The target was the ribosome-associated translation inhibitor RaiA from a Saprospiraceae bacterium: MDIKVEKDVIEGTNYFDNYAREILQKYFLNYPFIESIKVFFRGSKHPSKKIKLQARLKGKDVFVEASGPKHDIALDLAVEKLRRQVEKYKSKRYKRAS

The starting design was a helical minibinder of 90 residues: GPEELAAEVRKLNREQLHRVADRVARRFRAENGLEGVDLEELSEAMTFFLFRVARGKDPAELAEIFEMPESDARELLQIAAEEARAELAQ

Predicted complex (target, then binder):
């Protein structure tokens, strides 16, 4: 699984990138159909931080986004949204196999 | 030790963790004469620092991840221990 983190604006250090990679690997490594995840974050000075996740699944792209007062909160919310979408994709895949 | 601190940090809910991060940032900045460093950015860095502490990262690992001298990572860990304990005592 390939993870790419893209930022709108550089703000000092990239501590978020390392954390985002770790969390995404923790939750999504076990889904072999996930080819890649891109992480987009912006609003470095904006009071509402936004995280977008673009996951490339075999045969489908999935987009989710979330906002929060801090990037870690927004990331947690976005990850939960992606998890639900990934589980839905997995369920449809297993229905055909049974 | 590091595992004892990790366990204490894991007791913090997210709001408590953000408060601890802010106090760690303010103390480290003040104690090291870093008034030119943006406090909001440092506080956010300390939020992610505390996430790594909660996973039991040692000072050398923290220094590498955060690109700082190991002595600074050890100082931040000491401040984090004090602030986390104060937060949990409330």
């Amino acid at each position: 699984m390939d993870i790419k983190v893209e930022k709108d604006v550089i703000e000092g250090t990239n501590y978020f990138d390392n954390y985002a990679r770790e969390i995404l690997q923790k939750y999504f490594l076990n889904y072999p159909f996930i080819e890649s995840i891109k992480v987009f974050f912006r609003g470095s000075k904006h009071p509402s931080k936004k995280i977008k996740l673009q996951a490339r699944l075999k045969g489908k792209d999935v987009f989710v986004e979330a906002s929060g007062p801090k990037h870690d909160i927004a990331l947690d919310l976005a990850v939960e949204k992606l998890r639900r979408q990934v589980e839905k994709y997995k369920s449809k895949r297993y229905k055909r196999a049974s | 030790g590091p595992e004892e601190l990790a366990a204490e940090v894991r007791k913090l809910n997210r709001e408590q963790l953000h408060r601890v991060a802010d106090r760690v940032a303010r103390r480290f900045r003040a104690e090291n004469g870093l008034e030119g460093v943006d406090l909001e950015e440092l506080s956010e860095a300390m939020t992610f620092f505390l996430f790594r502490v909660a996973r039991g990262k040692d000072p050398a690992e923290l220094a590498e991840i955060f690109e700082m001298p190991e002595s600074d990572a050890r100082e931040l860990l000491q401040i984090a221990a004090e602030e986390a304990r104060a937060e949990l005592a409330q």

The site on RaiA centred on two helical stretches, one bearing Tyr15, Phe16, Asn18, Tyr19 and Glu22, the other His71, Asp72, Ile73 and Asp76. The binder met it mainly through its second and third helices. All structures and outcomes were computed rather than measured, with each sequence change judged by its predicted interface. Each variant was compared with the baseline, the best design up to that point.

## Tryptophan at 18

With tryptophan in place of the binder's His18, the modelled interface deteriorated. On the second helix, histidine had hydrogen-bonded to the target's Asp72 and rested against Lys70 and Ile73. The variant could not be placed reliably, perhaps because the larger ring did not fit.

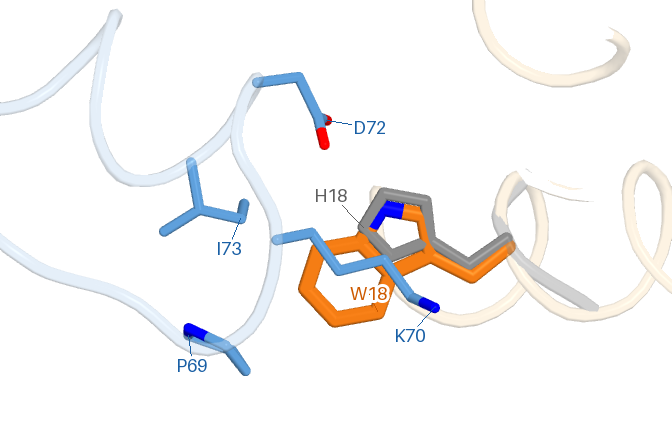
Tryptophan (orange) in place of His18 (gray), overlaid on the baseline pose near the target's Lys70, Asp72 and Ile73 (blue). Throughout, dashed lines are the polar contacts of just the one model drawn; only those that persist from model to model count as bonds in the text.

## Serine at 47

Serine in place of the binder's Thr47 made the modelled interface deteriorate. This third-helix threonine had only grazed the target's Asp72, so its contacts hardly explained why removing a methyl group left the pose uncertain.

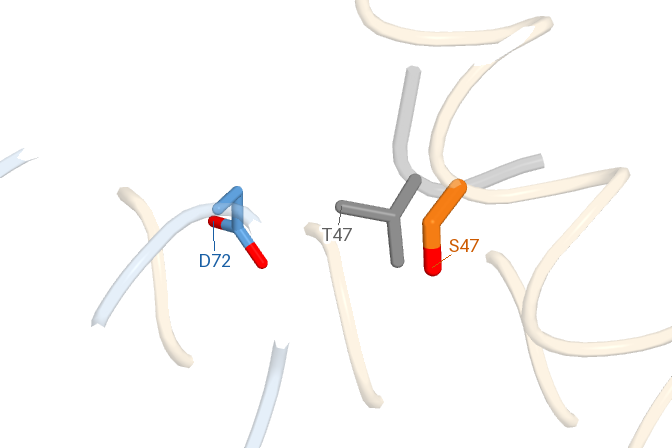
Serine in place of Thr47, beside the target's Asp72.

## Methionine at 14

The modelled interface deteriorated with methionine in place of the binder's Arg14, and no dependable pose emerged. From the second helix, arginine had formed salt bridges with the target's Asp72 and Asp76 and lain against Ile73. Methionine offered a flexible chain but no charge for the aspartates.

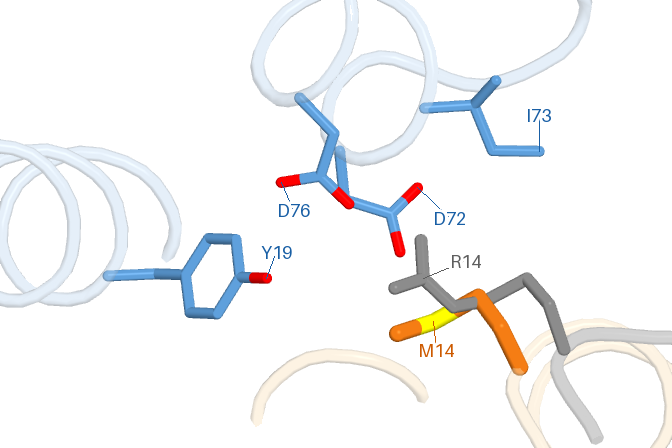
Methionine in place of Arg14, near the target's Asp72, Ile73 and Asp76.

## Positions 14, 31, 45 and 66

This variant carried asparagine in place of the binder's Arg14, arginine in place of Glu31, proline in place of Ala45 and methionine in place of Phe66. The modelled interface deteriorated, leaving the pose unresolved. Glu31 had made no lasting contact, whereas Ala45 and Phe66 had touched the target's Tyr15. Lost salt bridges or a proline disturbing the third helix were plausible but inseparable causes.

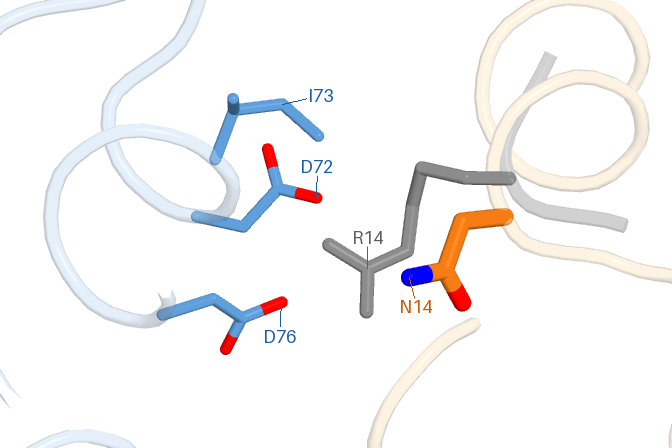
Asparagine in place of Arg14, overlaid on the baseline pose near the target's Asp72, Ile73 and Asp76.

## Phenylalanine at 14

Phenylalanine in place of the binder's Arg14 led the modelled interface to deteriorate, without a trustworthy pose. An aromatic ring might have covered the target's Ile73, but it could not pair with Asp72 and Asp76.

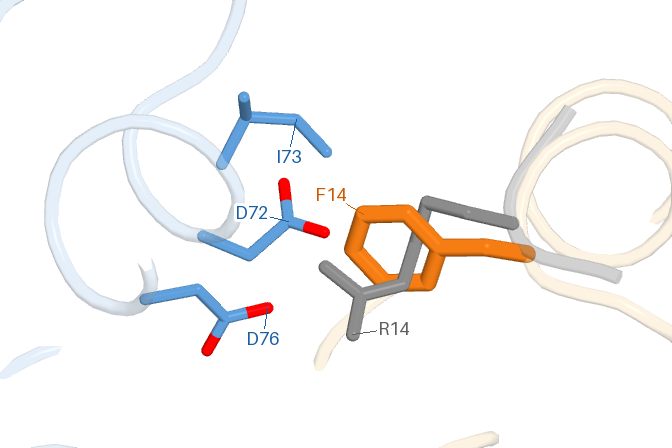
Phenylalanine in place of Arg14, overlaid on the baseline pose near the target's Asp72, Ile73 and Asp76.

## Phenylalanine at 52

With phenylalanine in place of the binder's Arg52, the modelled interface improved greatly, and the variant became the baseline. On the third helix, arginine had formed a salt bridge with the target's Glu22 and a hydrogen bond to the backbone of Asn18. The ring instead lay against Asn18 and Tyr19, suggesting that covering this surface mattered more than those exposed polar bonds. The binder's Glu41 also gained a salt bridge with the target's Lys45, and its Thr47 settled against the target's Asp72.

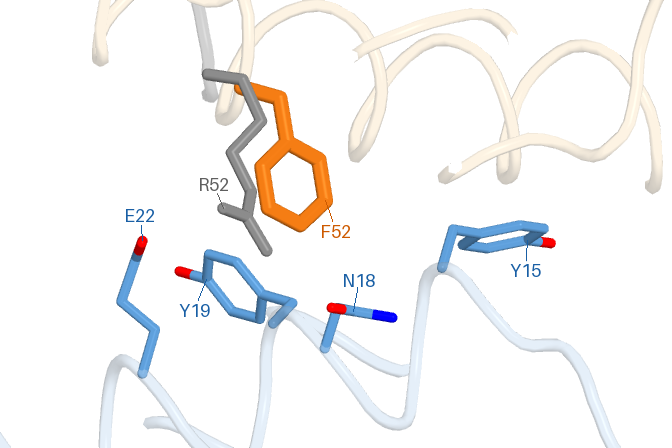
Phenylalanine in place of Arg52, with the target's Asn18, Tyr19 and Glu22.

## Positions 14, 51, 65 and 67

The binder received methionine in place of Arg14, leucine in place of Phe51, valine in place of Ile65 and aspartate in place of Glu67. The modelled interface deteriorated sharply, and the pose became uncertain. Phe51 had contacted the target's Tyr19 and Asp72, Ile65 its Asn14 and Tyr15, and Glu67 its Asn14. Methionine at 14 had already been unfavourable alone, but the shares of the replacements were unknown.

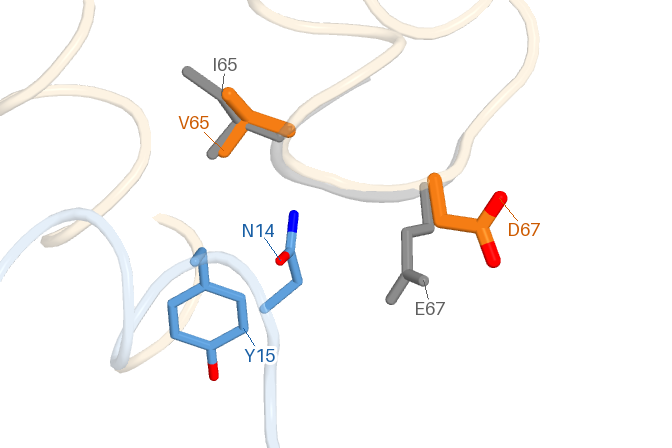
Valine in place of Ile65 and aspartate in place of Glu67, overlaid on the baseline pose near the target's Asn14 and Tyr15.

## Lysine at 45

The modelled interface deteriorated with lysine in place of the binder's Ala45. Both side chains touched the target's Tyr15. The binder's Thr47 lost contact with the target's Asp72, while Arg14 drew against that aspartate and Glu41 hydrogen-bonded to the target's Ser44. These shifts gave no clear explanation.

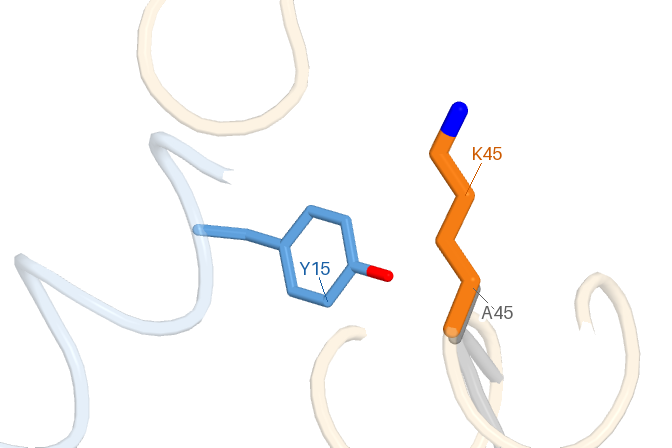
Lysine in place of Ala45, beside the target's Tyr15.

## Leucine at 48

Leucine in place of the binder's Phe48 caused the modelled interface to deteriorate severely, with no reliable placement. This third-helix ring had reached the target's Tyr15, Phe16, Tyr19 and Asp72, spanning both helical stretches. Leucine was probably too small to fill that aromatic hollow.

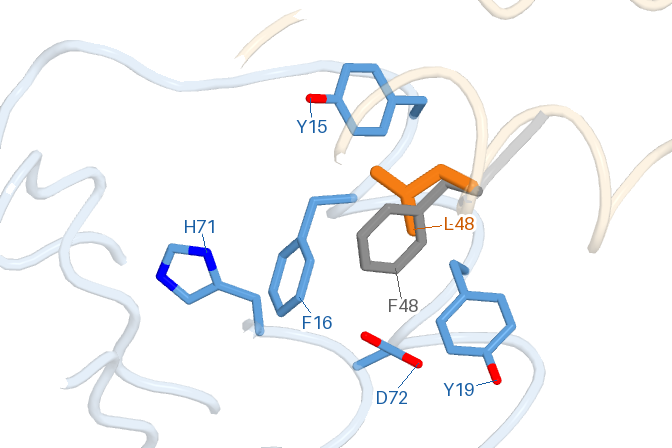
Leucine in place of Phe48, overlaid on the baseline pose near the target's Tyr15, Phe16, Tyr19 and Asp72.

## Histidine at 47

With histidine in place of the binder's Thr47, the modelled interface deteriorated greatly and the pose was unresolved. Threonine had sat against the target's Asp72. Since both smaller and larger replacements had fared worse, its compact, branched shape seemed to matter.

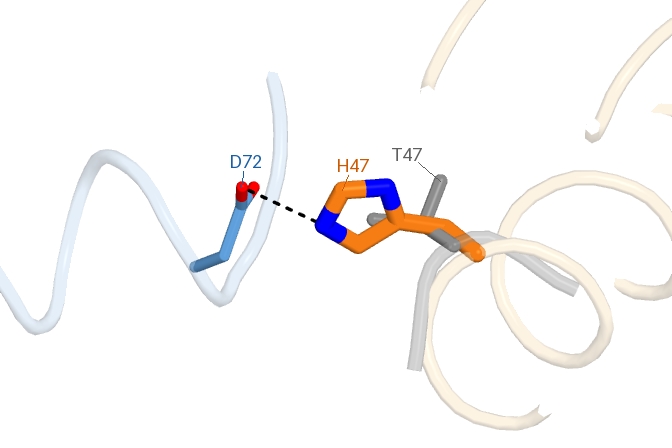
Histidine in place of Thr47, beside the target's Asp72.

## Asparagine at 1

Asparagine in place of the binder's Gly1 left the modelled interface essentially unchanged, and glycine was retained. Neither residue made lasting contact with the target from this end of the chain.

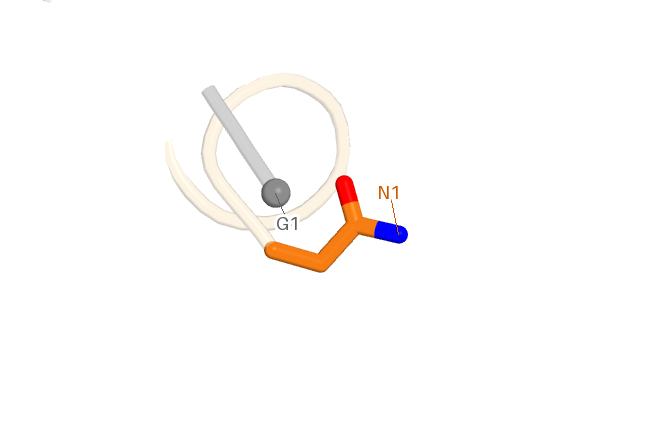
Asparagine in place of Gly1, with no target residue close enough to be drawn.

## Glutamine at 51

The modelled interface deteriorated markedly with glutamine in place of the binder's Phe51, and no convincing pose remained. From the third helix, phenylalanine had lain against the target's Tyr19 and Asp72. A polar amide was probably a poor substitute for nonpolar surface beside the tyrosine.

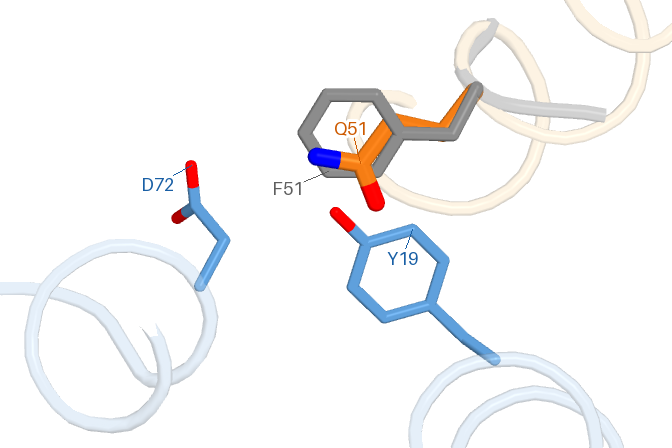
Glutamine in place of Phe51, overlaid on the baseline pose near the target's Tyr19 and Asp72.

## Positions 38, 41, 52 and 66

This variant combined glutamine in place of the binder's Asp38, alanine in place of Glu41, leucine in place of Phe52 and tryptophan in place of Phe66. The modelled interface deteriorated steeply, without a dependable pose. The replacements removed both acidic partners of the target's Lys45 and altered the side chains covering its Asn18, Tyr19 and Tyr15, so none could be singled out.

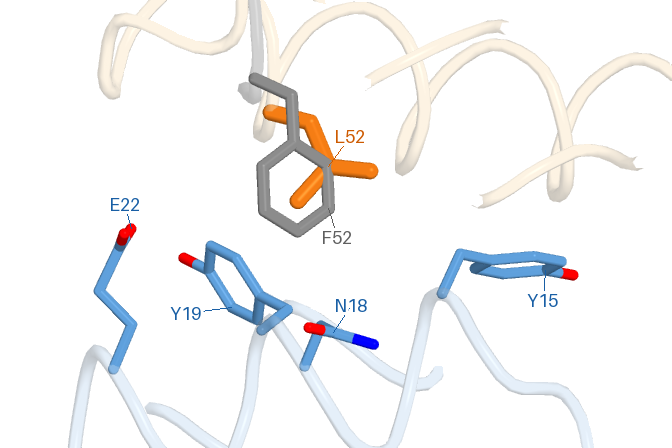
Leucine in place of Phe52, overlaid on the baseline pose near the target's Asn18 and Tyr19.

## Leucine at 51

Leucine in place of the binder's Phe51 improved the modelled interface and was carried forward. It kept the contacts with the target's Tyr19 and Asp72. The binder's Phe52 now reached Tyr15 and its Arg55 reached Tyr19, although Arg55 also approached the target's like-charged Lys26, and Glu44 lost a hydrogen bond to the backbone of His71. A smaller nonpolar side chain may have let its neighbours sit closer, a benefit unseen in the earlier combination that included it.

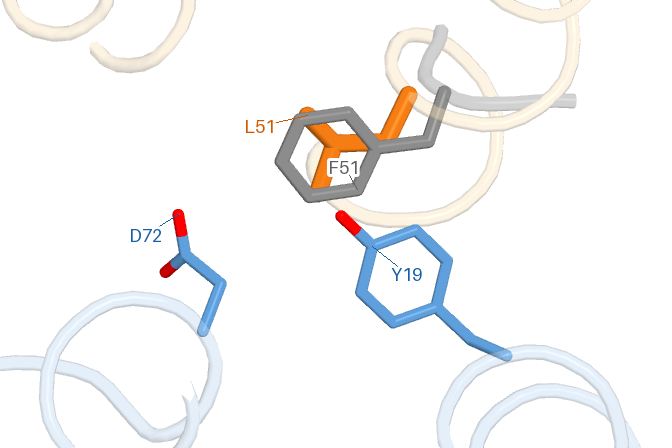
Leucine in place of Phe51, with the target's Tyr19 and Asp72.

## Positions 45, 55, 72 and 88

With lysine in place of the binder's Ala45, methionine in place of Arg55, serine in place of its own Asp72 and alanine in place of Leu88, the modelled interface improved. All were carried forward. Methionine lay against the target's Tyr19 and Glu22, giving up a salt bridge with Glu22 but removing the positive charge near Lys26. That relief may have helped, though no variant isolated it. Binder position 45 still touched the target's Tyr15, Phe52 no longer did, and positions 72 and 88 made no lasting contact.

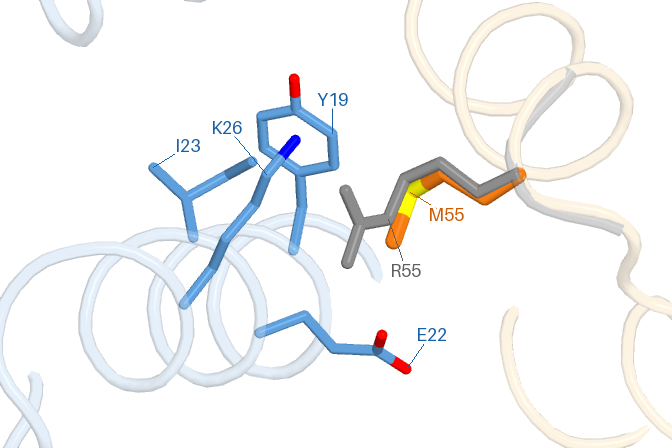
Methionine in place of Arg55, near the target's Tyr19, Glu22 and Lys26.

## Histidine at 14

Histidine in place of the binder's Arg14 made the modelled interface deteriorate. It hydrogen-bonded to the target's Asp72, but both salt bridges and the Ile73 contact disappeared. Shorter and mostly neutral, it apparently could not serve both aspartates.

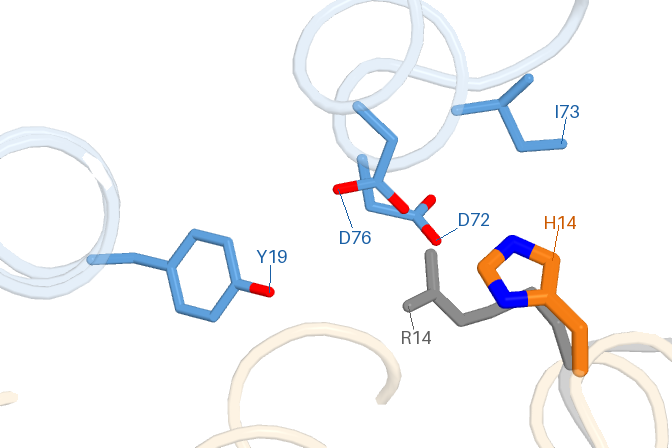
Histidine in place of Arg14, near the target's Asp72, Ile73 and Asp76.

## Tryptophan at 44

The modelled interface deteriorated greatly with tryptophan in place of the binder's Glu44. Glutamate had hydrogen-bonded to the target's His71, whereas tryptophan lay against its Thr13, Tyr15 and Phe41. The binder's Asp38 and Glu40 lost their salt bridges with the target's Lys45 and Lys49, and Thr47 left the target's Asp72. The bulky ring seemed to gain contacts by displacing its neighbours.

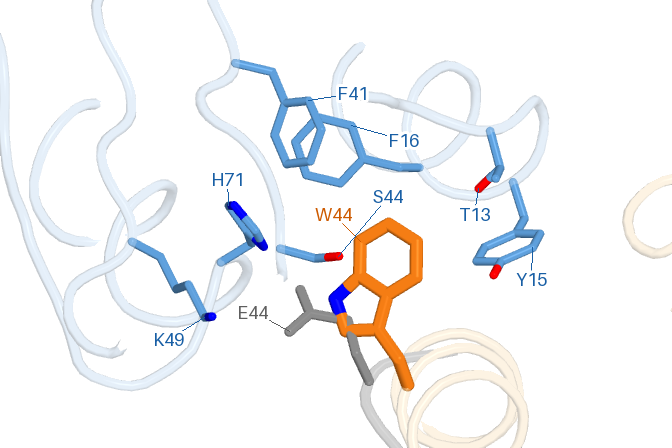
Tryptophan in place of Glu44, among the target's Thr13, Tyr15, Phe41 and His71.

## Methionine at 51

With methionine in place of the binder's Leu51, the modelled interface held roughly level, and leucine stayed. Methionine made the same contacts with the target's Tyr19 and Asp72, consistent with a need for nonpolar bulk. The binder's Asp38 lost its salt bridge and Glu44 neared the target's like-charged Asp72, with little net effect.

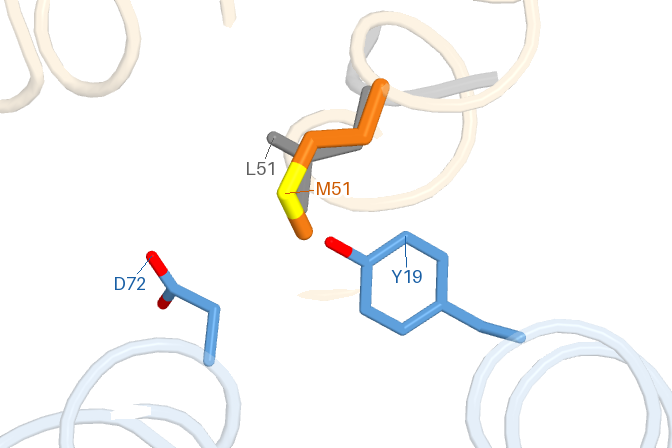
Methionine in place of Leu51, with the target's Tyr19 and Asp72.

## The resulting design

The best design carried Lys45, Leu51, Phe52, Met55, Ser72 and Ala88, and its modelled interface was confidently placed and greatly improved over the start: GPEELAAEVRKLNREQLHRVADRVARRFRAENGLEGVDLEELSEKMTFFLLFVAMGKDPAELAEIFEMPESSARELLQIAAEEARAEAAQ

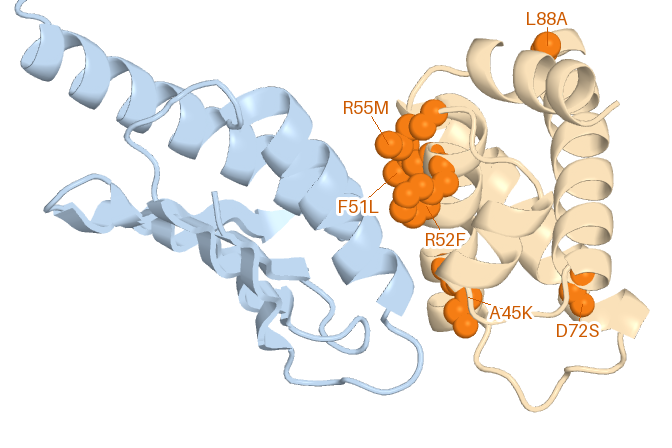
The final complex, with the target in pale blue, the binder in pale orange and side chains differing from the start as orange spheres.

The predictions favoured a nonpolar face on the binder's third helix, covering the target's Tyr15, Phe16, Asn18 and Tyr19. This meant phenylalanine at 48 and 52, and leucine or methionine at 51. Methionine at 55 was supported only in combination, as was lysine at 45, which had been unfavourable alone.

Around that core, the predictions favoured polar partners: the binder's Arg14 for the target's Asp72 and Asp76, His18 and Thr47 beside Asp72, and Glu44 for His71. Acidic residues at 38, 40 and 41 paired with the target's lysines, and Ile65 and Phe66 flanked its Tyr15, though none of these was tested alone. The changes to avoid, on these predictions, were removing the charge at 14, introducing tryptophan at 18 or 44, resizing Thr47, shrinking Phe48 and making position 51 polar.